Researcher: The target is a single-stranded DNA-binding protein from a Saprospiraceae bacterium, and the starting design is a 90-residue minibinder.

Target: MVNKVILIGNLGQDPEIRQFETNSVASFSLATSESYIDKAGQKQTITEWHRISVWGKAAEIVQKYLKKGSKVYVEGKLTYRKYTDTQGVERNVTEIKADNFRFLDSASSSGTSNFAPKDDEKPIDAPNFDESMDDLPF

Starting binder: SAEERRLERMLRRLRREILEAMQIIRMLRSMIRSLRRFLREADSDSEEARAARRVLRDAQRDLEMYEARARRLYREYRRVKRRLERLRAQ

The predicted pose of the binder on its target:
Amino acid sequence: MVNKVILIGNLGQDPEIRQFETNSVASFSLATSESYIDKAGQKQTITEWHRISVWGKAAEIVQKYLKKGSKVYVEGKLTYRKYTDTQGVERNVTEIKADNFRFLDSASSSGTSNFAPKDDEKPIDAPNFDESMDDLPF
Amino acid sequence: SAEERRLERMLRRLRREILEAMQIIRMLRSMIRSLRRFLREADSDSEEARAARRVLRDAQRDLEMYEARARRLYREYRRVKRRLERLRAQ
């Protein structure tokens, strides 16, 4: 089974961090936009907002370095939870639990940039390990 | 055996920790690249350049810390893996 989300967008607000006994989570909204030409020949823009959560030590890095407007690449999973609001109404929340995250240059956010994850930046590429890196099984 | 299962659990934990460290390393490297690009073009006396240098130094320090952590975790992973392999070969 596959549950995978890939997003490139801008943060809507500074990350909010919550601390637990053994873990941390950072939360923020991420805007993605898409443009198209409608039947009348006019350019239209659709913006979607995504709720992102980042857990563990990475949450601390997110809080420290990311701000409203930061452009980021996110990979993660869709998650769903329910809560009851202050008026007693049950609400559903869709969140993306990030498992891979990269900061993008703000200058490259002016539209469709040449951004793409490069092969030399794959998760399994370990920098500056000794000659025994080829023993690593994952 | 109980020892074999213990070593296998250790390997799974170490793998998760290595992957987490690598995620953070990639985040910091991408940020450092962006900051260095900005600083090449910026007026060295501007407030923006001064702020960027402070962030860059912090990111470089954090990167060194996580790179060292990843190297330590990887060495431990290899040590445990070799120990498991020897146990299975007896």

Where does the binder sit?

Modeller: Two of its helices lie against a target helix spanning K57 to Y65, a strand around F101 and F103, and parts of the target's tail. All structures and outcomes here are computed, not measured, so real binding may differ.

Researcher: Each mutant is compared with the incumbent, the best design so far. What does D to L at binder position 62 do?

Modeller: It causes a large predicted loss. D62, on helix 2, forms a salt bridge with target K64 and a hydrogen bond with target Y65. Leucine can make neither, which may explain why the mutant cannot be placed reliably on the target.

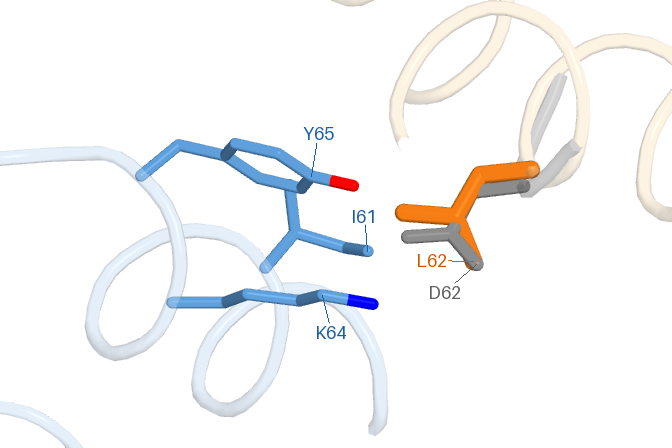
D to L at 62, overlaid on the earlier pose near target I61, K64 and Y65, with the old side chain gray, the new orange and target residues blue. These views use one predicted model apiece and draw its polar contacts as dashes; some don't hold up in repeat predictions, and the text doesn't count them.

Researcher: And A to W at position 59?

Modeller: Predicted affinity is far lower. A59, on helix 2, rests against target Y65 and hydrogen-bonds to it through the backbone. The mutant's placement is uncertain, but tryptophan is probably too bulky for that spot.

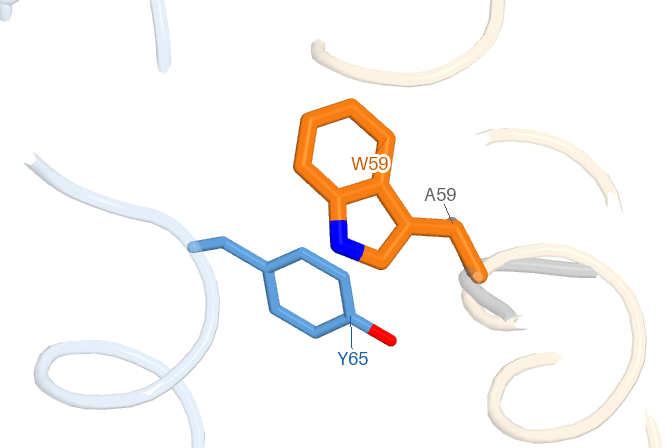
A to W at 59, overlaid on the earlier pose beside target Y65.

Researcher: What about M to Q at position 27?

Modeller: A large predicted loss, with no dependable binding geometry. M27, on helix 1, lies against target I61 and F101, bridging helix and strand. Glutamine is similar in length, but its polar amide likely suits this hydrophobic patch poorly.

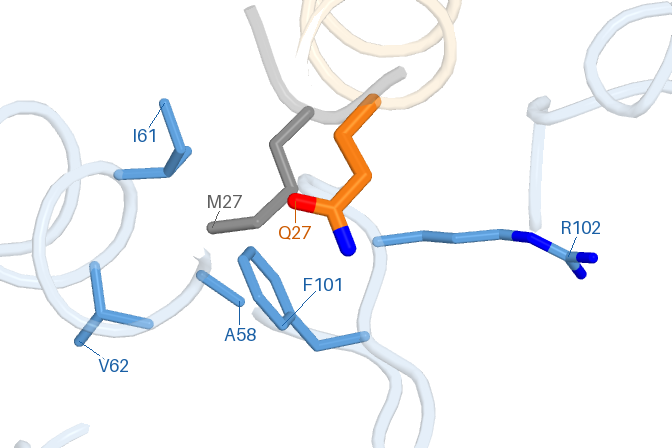
M to Q at 27, with target A58, I61, V62, F101 and R102.

Researcher: How does R to K at position 15 fare?

Modeller: Predicted affinity is about the same, so the starting design stays. R15, on helix 1, has no consistent partner, whereas lysine reaches target F138. Elsewhere, binder D58 settles against target Y65 and binder R26 loses its hydrogen bond to target N100.

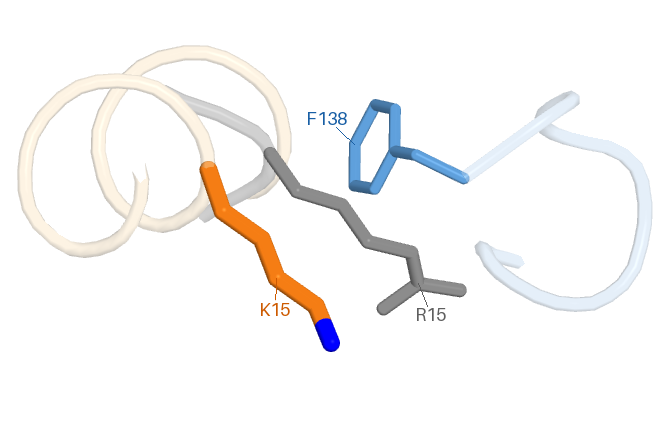
R to K at 15, beside target F138.

Researcher: And R to K at position 33?

Modeller: No appreciable predicted change. R33, on helix 1, only grazes target E121, and lysine finds no lasting contact. The binder shifts, and its S34 stops packing against target D105, apparently at little cost.

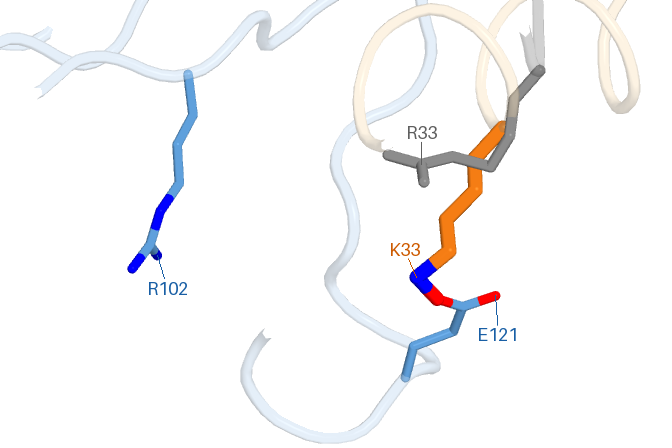
R to K at 33, with target R102 and E121.

Researcher: What does R to A at position 15 do?

Modeller: The prediction is essentially level. Neither residue holds on to the target, though the binder moves and its D62 now leans on target Y65. The long side chain seems dispensable.

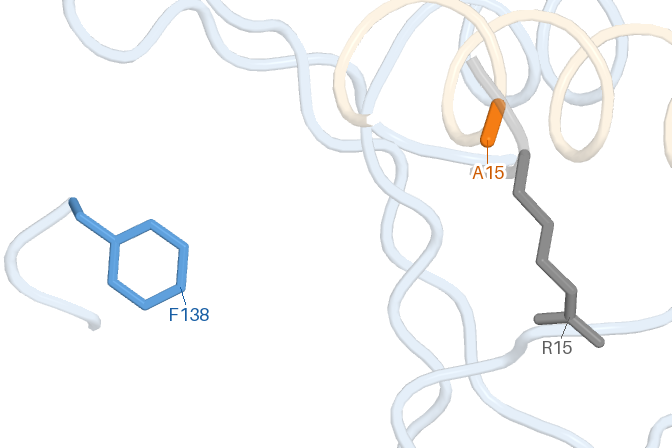
R to A at 15, near target F138.

Researcher: What about A to K at position 51?

Modeller: It gives a predicted gain and becomes the incumbent. Neither residue at this helix 2 position makes a stable target contact. The binder repositions, packing D62 against target Y65 while losing the packing of S34 on target D105 and Y74 on target F129. These contacts don't clearly explain the gain.

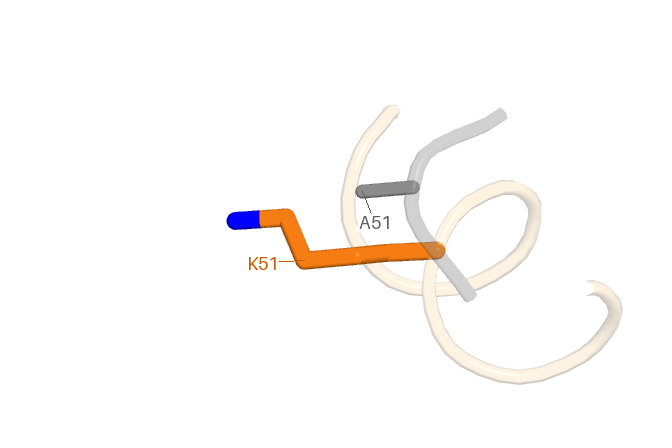
A to K at 51, with no target residue near enough to draw.

Researcher: And S to A at position 30?

Modeller: Predicted affinity is lower. S30, on helix 1, sits against target R102 and hydrogen-bonds to the backbone of target F103. Alanine only brushes R102, the binder shifts, and its R26 loses the hydrogen bond to target N100. The hydroxyl probably helps fasten the helix to the strand.

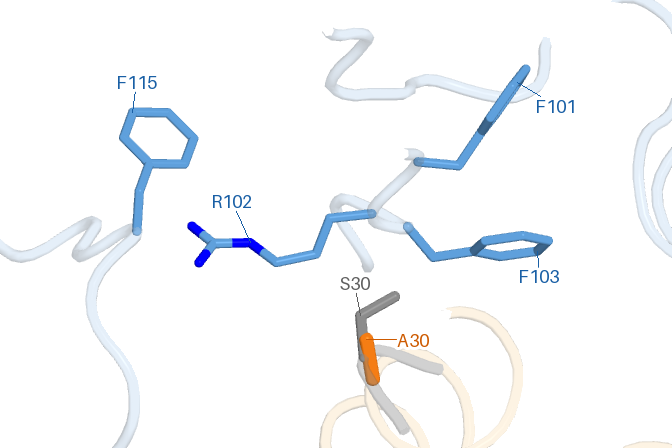
S to A at 30, with target F101, R102, F103 and F115.

Researcher: How about M to L at position 31?

Modeller: Predicted affinity is higher, and the mutation joins K51 in the incumbent. Both side chains reach from helix 1 to target Y65 and F103. The pose adjusts, and binder S34 gains a hydrogen bond to the backbone of target D105. Branched, less flexible leucine may fit these rings better.

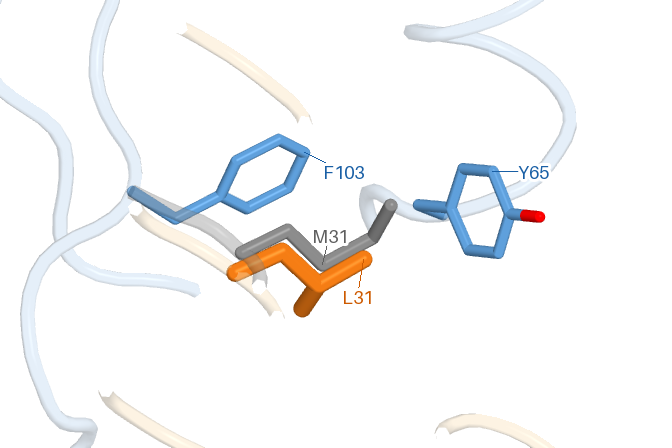
M to L at 31, with target Y65 and F103.

Researcher: What happens with I to S at position 24?

Modeller: A predicted loss. I24, on helix 1, nestles against target K57, A58 and I61, which serine hardly reaches. Binder Y66 meets target I61 in the shifted pose, and binder R69 moves away from the like-charged target K57, but apparently neither makes up for the missing hydrophobic bulk.

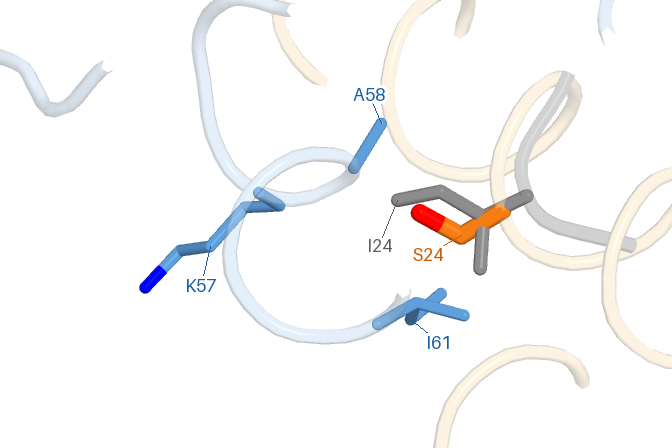
I to S at 24, with target K57, A58 and I61.

Researcher: What about R to K at position 15 on this incumbent?

Modeller: Predicted affinity hardly moves. Arginine here touches target P137, while lysine touches target F129, a seemingly even trade within the tail.

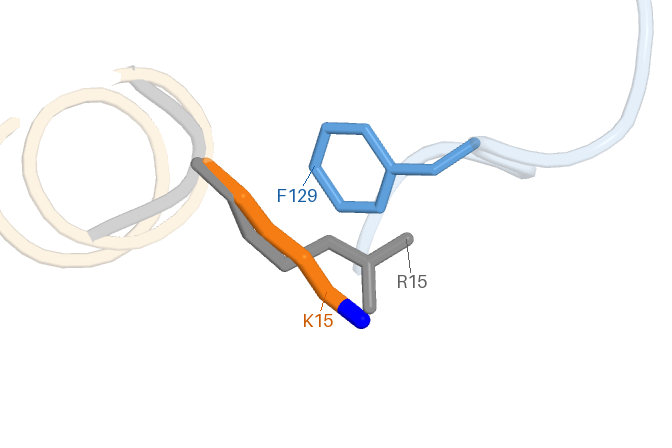
R to K at 15 near target F129, with the old binder overlaid on the new pose.

Researcher: And D to G at position 62?

Modeller: That is a predicted loss. Glycine gives up the salt bridge to target K64 and the hydrogen bond to target Y65. Binder D58 takes over both, but the backbone hydrogen bonds from binder D58 and A59 to Y65 disappear. The rescue looks partial, and glycine may also loosen the helix.

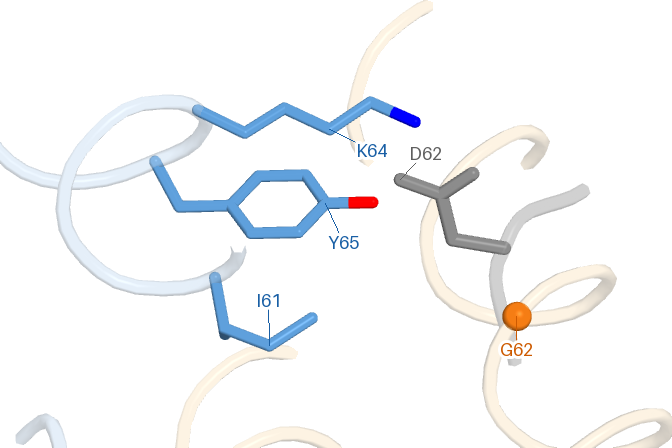
D to G at 62, with target I61, K64 and Y65.

Researcher: How does R to L at position 15 compare?

Modeller: It is predicted to be roughly neutral. The contact with target P137 goes, the binder shifts, and leucine finds no regular partner, suggesting that this contact contributes little.

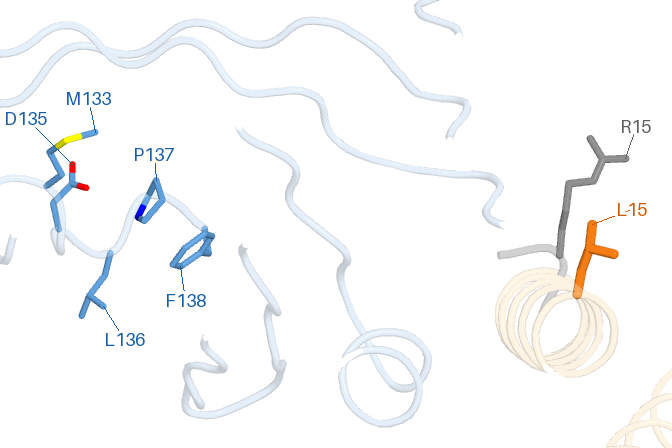
R to L at 15, with target M133 and D135 through F138.

Researcher: What does F to E at position 38 do?

Modeller: It brings a predicted gain and is carried forward with K51 and L31. Neither residue at this helix 1 position engages the target consistently, so contacts offer no explanation. Glutamate may simply suit the surface of this arginine-rich binder better.

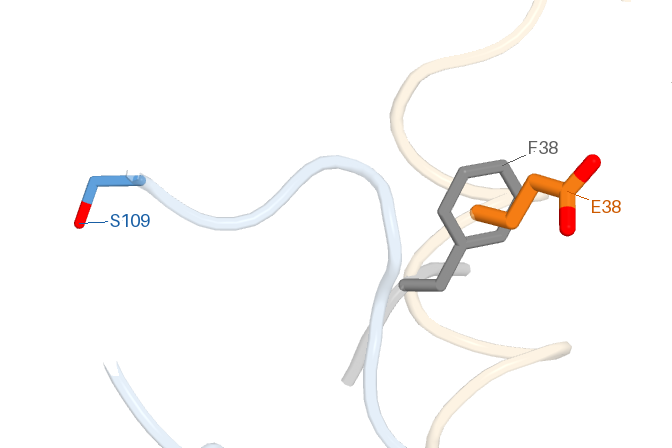
F to E at 38, with target S109.

Researcher: And I to A at position 24?

Modeller: Predicted affinity drops. Isoleucine's packing on target K57, A58 and I61 dwindles to a light touch on I61, and binder E20 loses its hydrogen bond to the K57 backbone. Binder L19, Q23 and Y66 pick up target A126, A58 and K57 respectively, without making up the difference. Since alanine and serine both lose, size probably matters here.

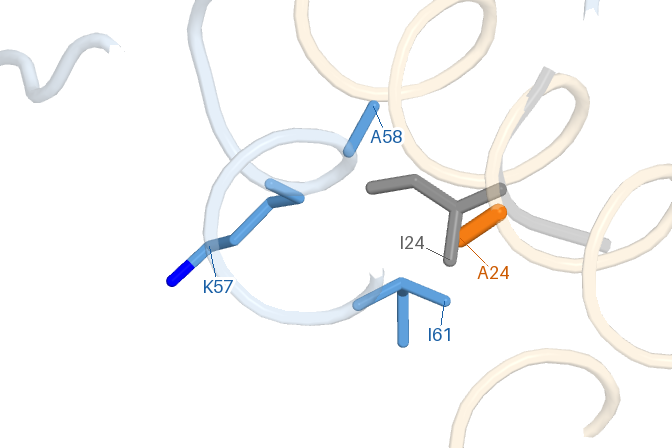
I to A at 24, with target K57, A58 and I61.

Researcher: What about D to S at position 58?

Modeller: Predicted affinity is much the same, and the incumbent stays. This helix 2 position keeps its backbone hydrogen bond to target Y65, and serine adds hydrogen bonds to target K64 and Y65 as the pose shifts. These may merely replace bonds to water.

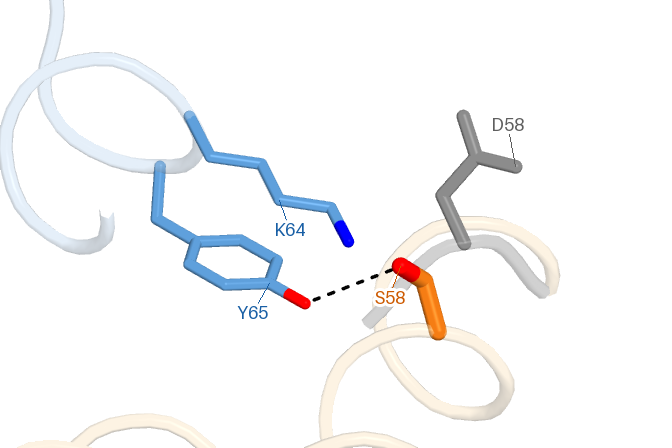
D to S at 58, with target K64 and Y65.

Researcher: And Y to M at position 74?

Modeller: Neither a predicted gain nor a loss, so tyrosine stays. Y74, on helix 2, lies against target L136, while methionine meets target P137 in an altered pose. The tail seems to accept either.

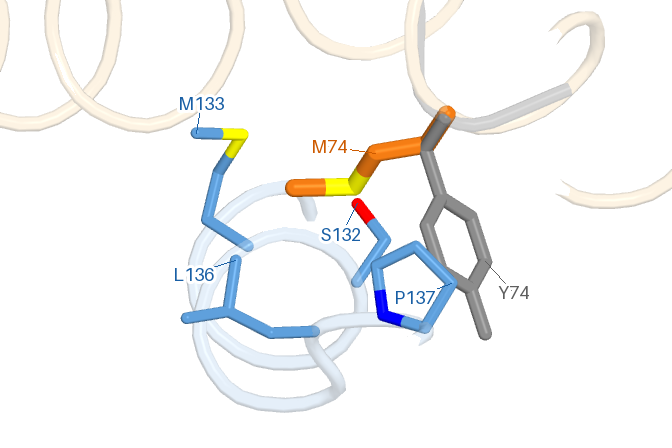
Y to M at 74 near target S132, M133, L136 and P137, with the old binder overlaid on the new pose.

Researcher: Which design is best overall?

Modeller: The one combining A to K at 51, M to L at 31 and F to E at 38. Its predicted affinity is far higher than the starting design's, and its interface is modelled with confidence.

Final binder: SAEERRLERMLRRLRREILEAMQIIRMLRSLIRSLRRELREADSDSEEARKARRVLRDAQRDLEMYEARARRLYREYRRVKRRLERLRAQ

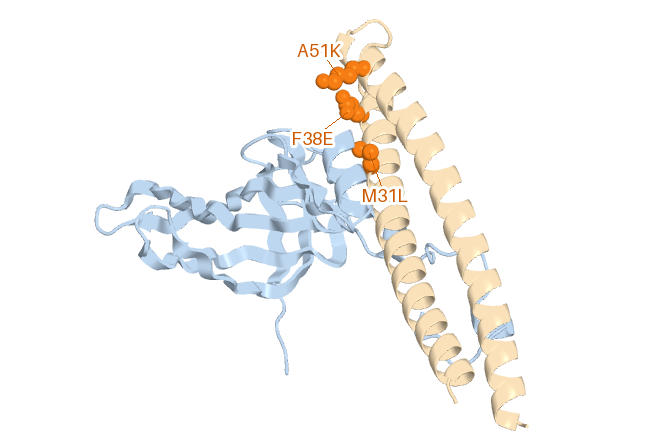
The final complex, with the target pale blue, the binder pale orange and the mutated side chains as orange spheres.

Researcher: So what does this target want from a binder?

Modeller: The predictions favor a hydrophobic face on helix 1: bulky isoleucine at 24 against target K57, A58 and I61, methionine at 27 against target I61 and F101, and leucine at 31 against target Y65 and F103. Around that face, they favor serine at 30 to bond with the target's strand, small alanine at 59 beside target Y65, and aspartate at 62 to pair with target K64 and Y65.

Away from the contacts, they favor lysine at 51 and glutamate at 38, for unclear reasons, while binder positions 15, 33, 58 and 74 tolerate the mutations tried. They argue against shrinking 24, making 27 polar, removing the hydroxyl at 30, crowding 59 or giving up the carboxylate at 62.